User: The target is a bacterial SigE family RNA polymerase sigma factor.
Target sequence: MSVEGVEGESGEGDLSSSAGVAADPSFEELFEAEHVAMVRLAYLLVGSEAVAEEVVQDAFVSVFERRDRIDNPGGYLRRCVVNGARRVQRRRVMERRRPLPAPDAVDPDARELLDALAELPYRWRAVVVLRFYEGLSQQEIADALDMRLGTVKSSLHRGLAELRTVVER
Starting minibinder: DDKKELFKLARKLLKKYLNGKGGSSPRVRAAFRLVFRVFDKLEDGDLTDEEIEEYMKKLKKFLESD

Modelled complex:
């Protein structure tokens, strides 16, 4: 049957989960739909598959704990992943003793691009990944990262310029 | 609109090769050059309808090959 109208609005339903504490089909649906994509997103941000999986696991725990209060669980999940990745990257920079993550087996030119991405300042990297890999608008990125739109725009411009230099070599 | 479709195709090609599903290395590099050129043009807003059609054709060609 034809779907009615545009579904751009959040359909808040405080009564959506009447299931017991042990089972939550909407959470399981979210996990199945988003887990792989969120691990890949986290990987692009942190550069290590093991760390990315840990970041995503923590993000899903956060979603589960708040599931009764979340109108947009997909958006909240992504925010948790980005914030978790940010914390991991800040810790690594502050310590300076930990090696940068290395990509696994990929095409050499893809590895070169991933390495260049990992060398960007985290804010530029996050903006570029959210824009060009995730497809978010600049305003959606601003909201997700708690950044002003102008800062998103300049970060995108600078991050894109750096990555383009790598692929043009 | 056509710019939205162009953006989708460029992102699709980026994901294809960034996830290790590419062919030979020279092809992967050429694809990335195309993708980032398209991203630059979309951010600058300097695309004519003819340029959009040309880029769409190039992106589709990369996406059709294994």
């Amino acid at each position: 049957m034809s779907v009615e109208g545009v579904e751009g609005e959040s359909g808040e339903g405080d009564l959506s989960s009447s299931a017991g504490v042990a089972a939550d089909p909407s959470f399981e649906e979210l996990f199945e739909a988003e887990h792989v994509a969120m691990v890949r997103l986290a990987y692009l941000l942190v550069g290590s598959e093991a760390v990315a999986e840990e970041v995503v696991q923590d993000a899903f725990v956060s979603v589960f704990e708040r599931r009764d209060r979340i109108d947009n669980p997909g958006g909240y999940l992504r925010r948790c992943v980005v914030n978790g990745a940010r914390r991991v990257q800040r810790r690594r920079v502050m310590e300076r003793r930990r090696p940068l993550p290395a990509p696994d087996a990929v095409d050499p030119d893809a590895r070169e691009l991933l390495d260049a991405l990992a060398e960007l300042p985290y804010r530029w990297r996050a903006v570029v990944v959210l824009r060009f890999y995730e497809g978010l608008s600049q305003q959606e990125i601003a909201d997700a990262l708690d950044m002003r739109l102008g800062t998103v725009k300049s970060s995108l411009h600078r991050g894109l310029a750096e990555l383009r230099t790598v692929v043009e070599r | 609109d056509d710019k939205k479709e162009l953006f989708k195709l460029a992102r699709k090609l980026l994901k294809k090769y960034l996830n290790g599903k590419g062919g030979s290395s020279p092809r992967v590099r050429a694809a990335f050059r195309l993708v980032f050129r398209v991203f630059d043009k979309l951010e600058d807003g300097d695309l004519t309808d003819e340029e959009i059609e040309e880029y769409m054709k190039k992106l589709k060609k990369f996406l059709e090959s294994d």

Expert: All structures and binding changes here are computed predictions, unconfirmed by measurement.

User: For the first trial, should K15R+V28T+K58Q bind worse than the starting design?

Expert: No, it is predicted to bind better and becomes the reference. In binder helix 2, T28 keeps valine's packing against target D107 and D109 and adds a hydrogen bond to D107, so a hydroxyl plausibly suits this acidic patch. R15 in helix 1 contacts target Y133 as lysine did, and Q58 in helix 3 has no lasting contact. No mutation can be credited alone.

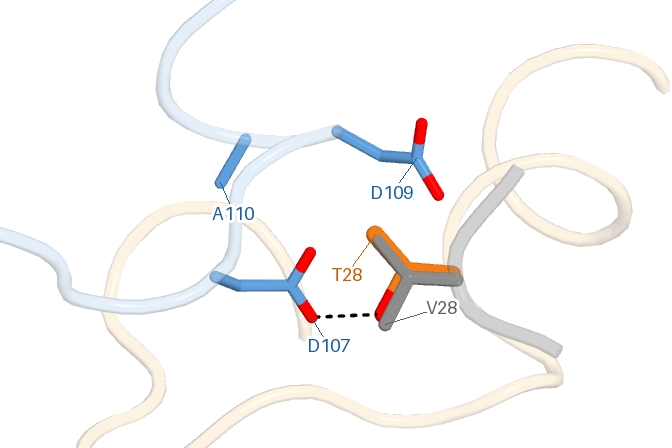
V28T beside target D107, D109 and A110, with the old side chain gray, the new one orange and target residues blue. These views use one predicted model apiece and draw its polar contacts as dashes; some don't hold up in repeat predictions, and the text doesn't count them.

User: Suppose G22K+R33Q+E43L were present. Would the binder be poorer?

Expert: Yes, far poorer in the prediction, and its pose shifts. In helix 2, L43 trades a hydrogen bond to target Q138 for packing on L156 and H157, while Q33 loses target E168 and R169. Loop residue K22 makes no steady contact, though replacing glycine may restrict the backbone.

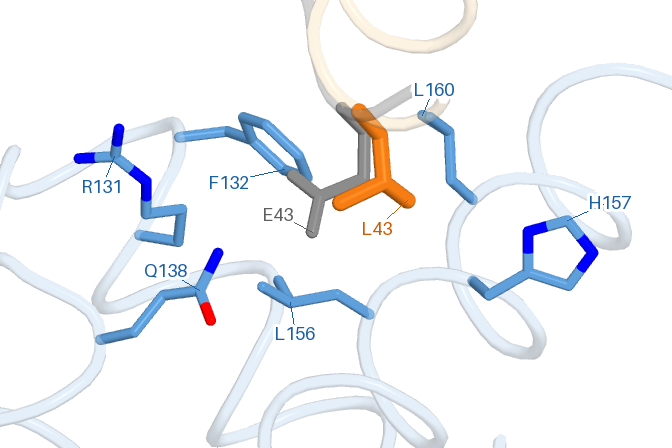
E43L near target R131, Q138, L156 and H157.

User: Assess whether F32L+R33E+F36R damages binding.

Expert: It does; predicted binding suffers badly, and no reliable pose emerges. The reference's F32 and F36, in helix 2, rest on a hydrophobic surface including target L113 and V167. Placing charged R36 there is probably costly, though the other mutations could contribute.

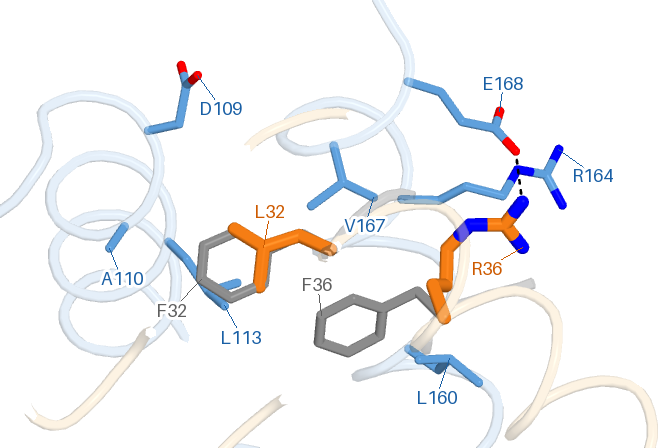
F36R and F32L near target L113, L160 and V167.

User: Does F7Q+N19Y+R29H reduce binding?

Expert: Yes, the model has it falling sharply. Shorter, mostly neutral H29 in helix 2 loses arginine's salt bridges to target D109 and E112. In helix 1, Q7 swaps aromatic packing for a hydrogen bond to target R131, and Y19 gains packing but loses the hydrogen bond to target Y133.

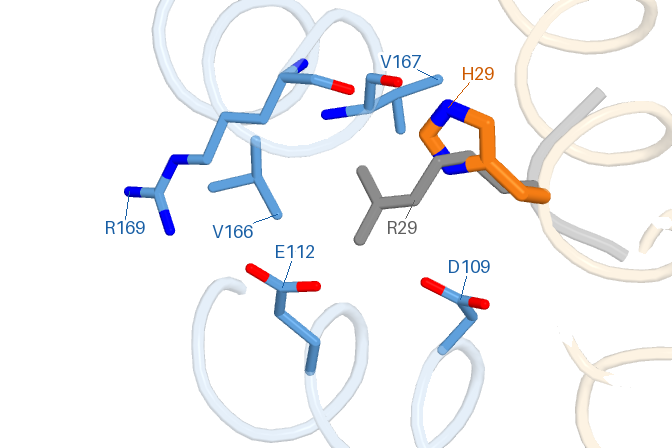
R29H near target D109, E112 and V167.

User: Should R15L+R33K+E43L bind worse than the reference?

Expert: Yes, it is expected to bind worse. Binder L15 loses the hydrogen bond to target Y133's backbone, K33 those to the V167 and R169 backbone, and L43 the one to Q138. Packing apparently fails to make up for these polar links.

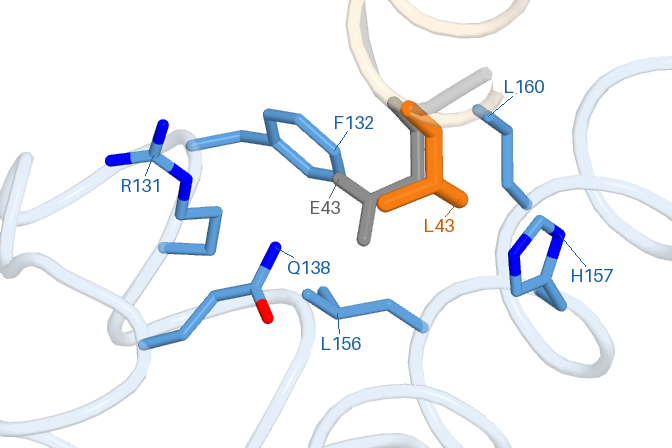
E43L near target Q138, L156 and H157.

User: With R33H+R37H+F39K, would the binder be poorer?

Expert: Yes, much poorer by prediction, with no dependable pose. In helix 2, H37 removes a positive charge close to target R164, but K39 puts one where phenylalanine lay against target F132 and L160. That mismatch is a plausible cause, though not isolated.

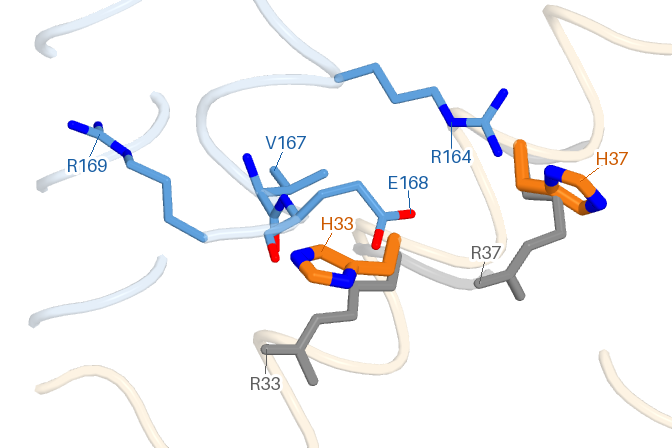
R33H and R37H, laid onto the reference's pose, near target R164, V167 and E168.

User: Assess whether S24P+F32L+D40S damages binding.

Expert: It doesn't; predicted binding improves, and this becomes the reference. Binder P24 packs against target V106 and may stiffen its own loop, where serine only grazed the target. L32 keeps target L113 and V167 but leaves A110, which binder Y17 now touches. In helix 2, S40 replaces a salt bridge to target R164 with a hydrogen bond. The gain belongs to the set.

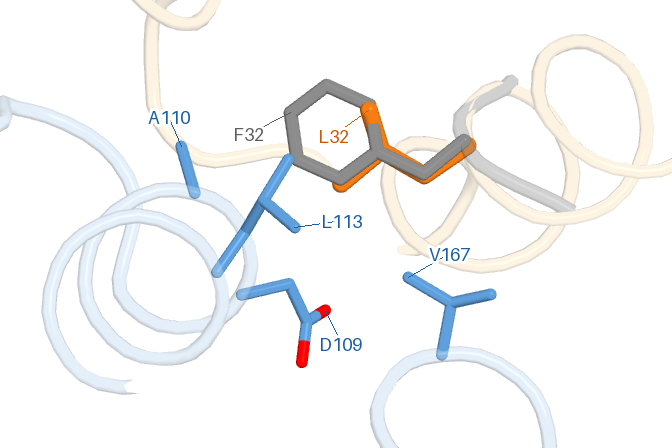
F32L near target A110, L113 and V167.

User: Does V35A+E43L+D44N reduce binding?

Expert: Yes, computed binding drops. In this reference, binder E43 forms a salt bridge with target R131 and a hydrogen bond with Q138; leucine can make neither and instead touches L156 and H157. Also in helix 2, A35 has no steady contact and N44 only brushes target H157, making position 43 the likeliest cause.

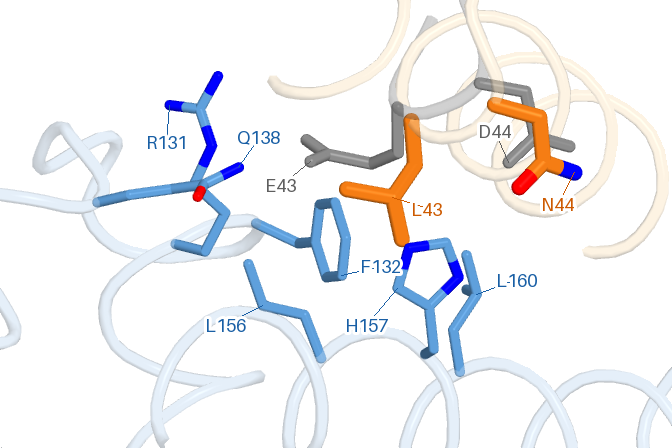
E43L and D44N near target R131, Q138 and H157.

User: Should N19Y+R29H+F36W bind worse than the reference?

Expert: Yes, far worse, the prediction says. Binder H29 again forfeits both salt bridges, and Y19 trades a hydrogen bond for broader packing. W36 loses target L113 and V167, suggesting that the larger ring fits this surface poorly.

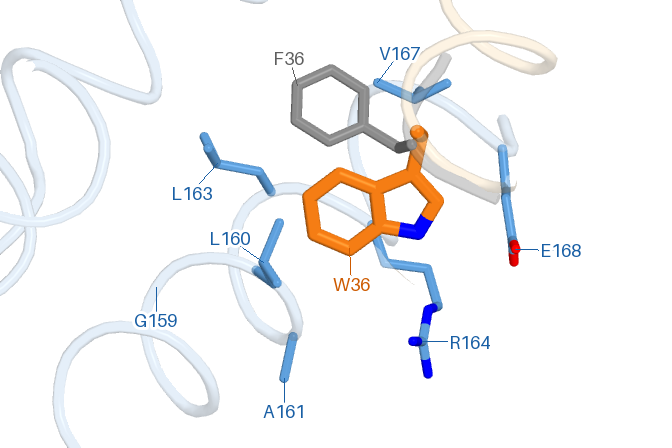
F36W near target L160, L163, R164 and V167.

User: Suppose R29H+L32R+R33N were present. Would the binder be poorer?

Expert: Yes, predicted binding is much weaker. Binder H29 scarcely reaches the target, and N33 keeps only its packing on target V167. R32 takes over a salt bridge to target E112 but abandons L113, so the relocated charge seems a poor substitute.

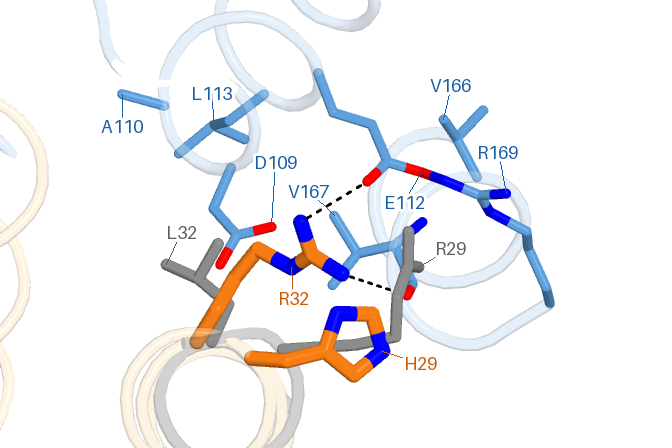
R29H and L32R near target D109, E112 and L113.

User: Assess whether G20V+R29Y+R33Y damages binding.

Expert: It does, severely in the model, which finds no convincing pose. Tyrosines cannot reproduce the binder arginines' salt bridges to target D109, E112 and E168. Valine may also strain the loop at position 20, where glycine barely met the target.

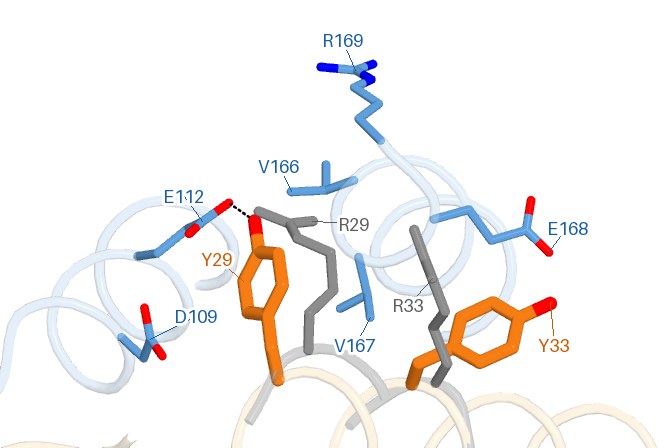
R29Y and R33Y near target D109, E112 and E168.

User: Does F7L+L18F+E43N reduce binding?

Expert: Yes, greatly by prediction, and the pose is uncertain. Binder N43 lacks the charge that paired with target R131, and L7 lacks the ring that lay against R131 and F132. In helix 1, F18 adds bulk where leucine met target L113, L114 and Y133. Their effects cannot be separated.

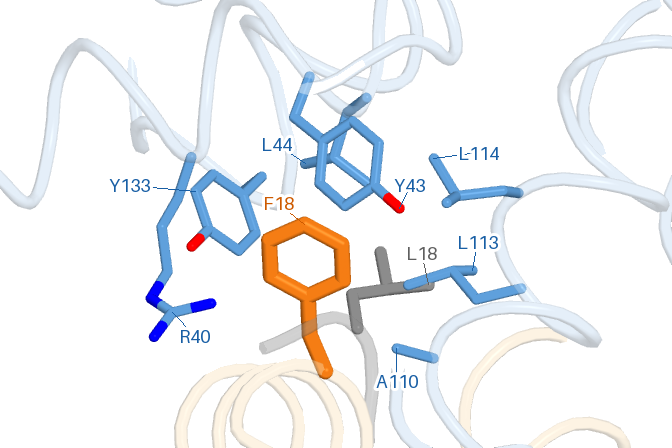
L18F near target L113, L114 and Y133.

User: Should R33E+F36L+F39L bind worse than the reference?

Expert: No, it is predicted to bind about the same, and the reference stays. Binder L39 retains target F132 and L160, while L36 keeps L163, R164 and V167 but loses L113 and L160. Hydrophobic character may matter more here than a ring. E33 loses arginine's hydrogen bonds and salt bridge yet still touches target V167 and E168; the contacts don't explain why this charge reversal is tolerated.

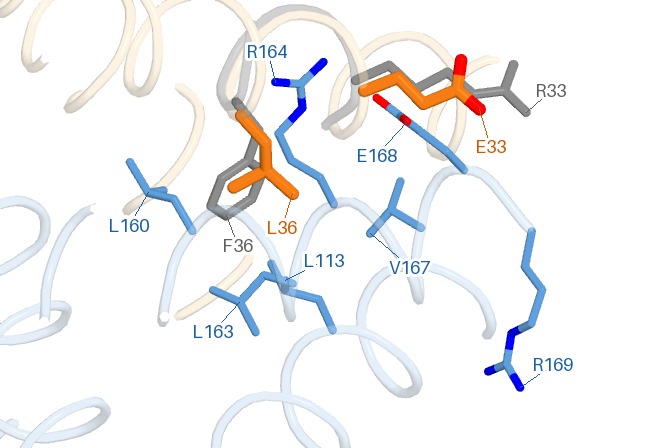
F36L and R33E near target L163, V167 and E168.

User: With R11Q+R33A+E43D, would the binder be poorer?

Expert: Yes, it is computed to be poorer. Binder D43 keeps the charge but seems too short for target R131 and Q138, bonding to H157 instead. Q11 in helix 1 loses target E134, and A33 retains only packing on target V167.

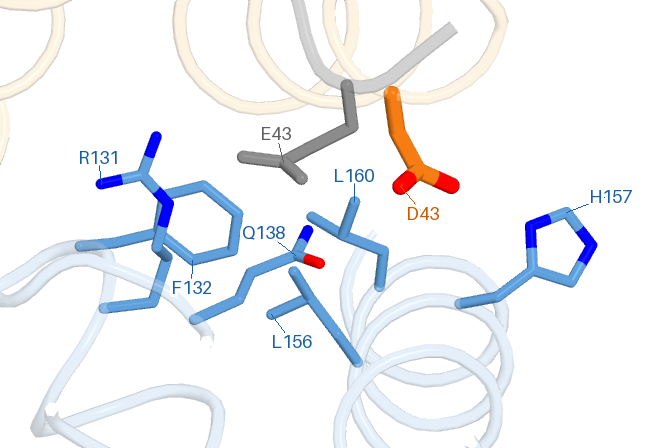
E43D near target R131, Q138 and H157.

User: Assess whether R11H+L18Y+F36Y damages binding.

Expert: It does; predicted binding falls steeply, without a trustworthy pose. Both binder tyrosines bring hydroxyls to largely hydrophobic sites around target L113, which may be unfavorable. H11 also lacks the reach of the arginine that bonded to the backbone of target Y133 and E134.

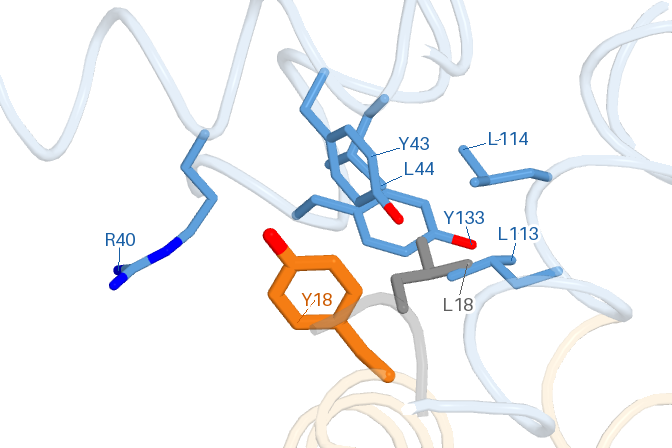
L18Y near target L113, L114 and Y133.

User: Does L18F+N19F+S40A reduce binding?

Expert: Yes, it is expected to reduce it. Binder F18 and F19 both gain packing on target L44, but hydrogen bonds disappear: from position 18's backbone to target R40, from 19 to target Y133, and from 40 to target R164. The extra hydrophobic contact apparently doesn't compensate.

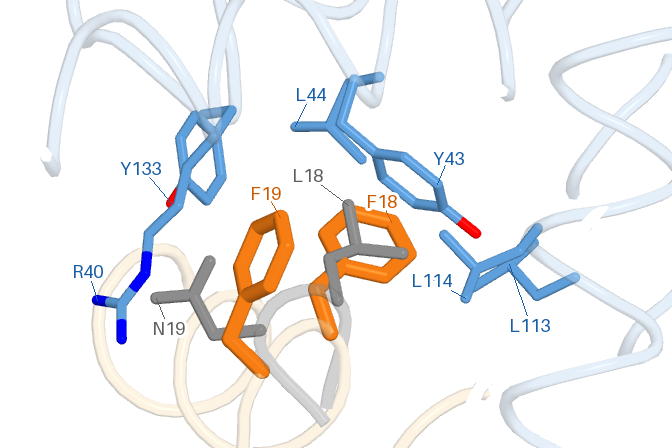
L18F and N19F near target R40, L44 and Y133.

User: Which design is best overall?

Expert: The one carrying K15R+V28T+K58Q and S24P+F32L+D40S. It is predicted to bind far better than the start, with a confidently modelled interface.
Final sequence: DDKKELFKLARKLLRKYLNGKGGPSPRTRAALRLVFRVFSKLEDGDLTDEEIEEYMKQLKKFLESD

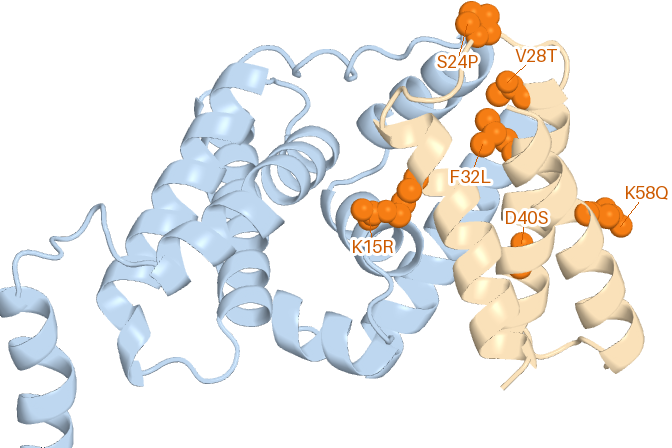
The final complex, with the target pale blue, the binder pale orange and side chains that differ from the start as orange spheres.

User: What does this target want from a binder?

Expert: The predictions favor a hydrophobic center edged by polar links, though every trial combines mutations, so each preference is an inference.

Binder L18, L32, F36 and F39 cover target L113, L114, L160, L163 and V167, while F7 and L14 rest on target F132. Leucine appears sufficient at 32, 36 and 39. Around them, the favored residues are R29 for target D109 and E112, E43 for target R131 and Q138, and R11, R15 and N19 for hydrogen bonds around target Y133. Binder P24, T28 and S40 accompany the predicted gains, and position 33 can do without arginine in at least one combination.

The predictions disfavor positive charges at binder positions 32, 36 and 39, bulkier rings at 18 and 36, replacing R29, shortening or neutralizing E43, and trading N19's hydrogen bond for aromatic packing.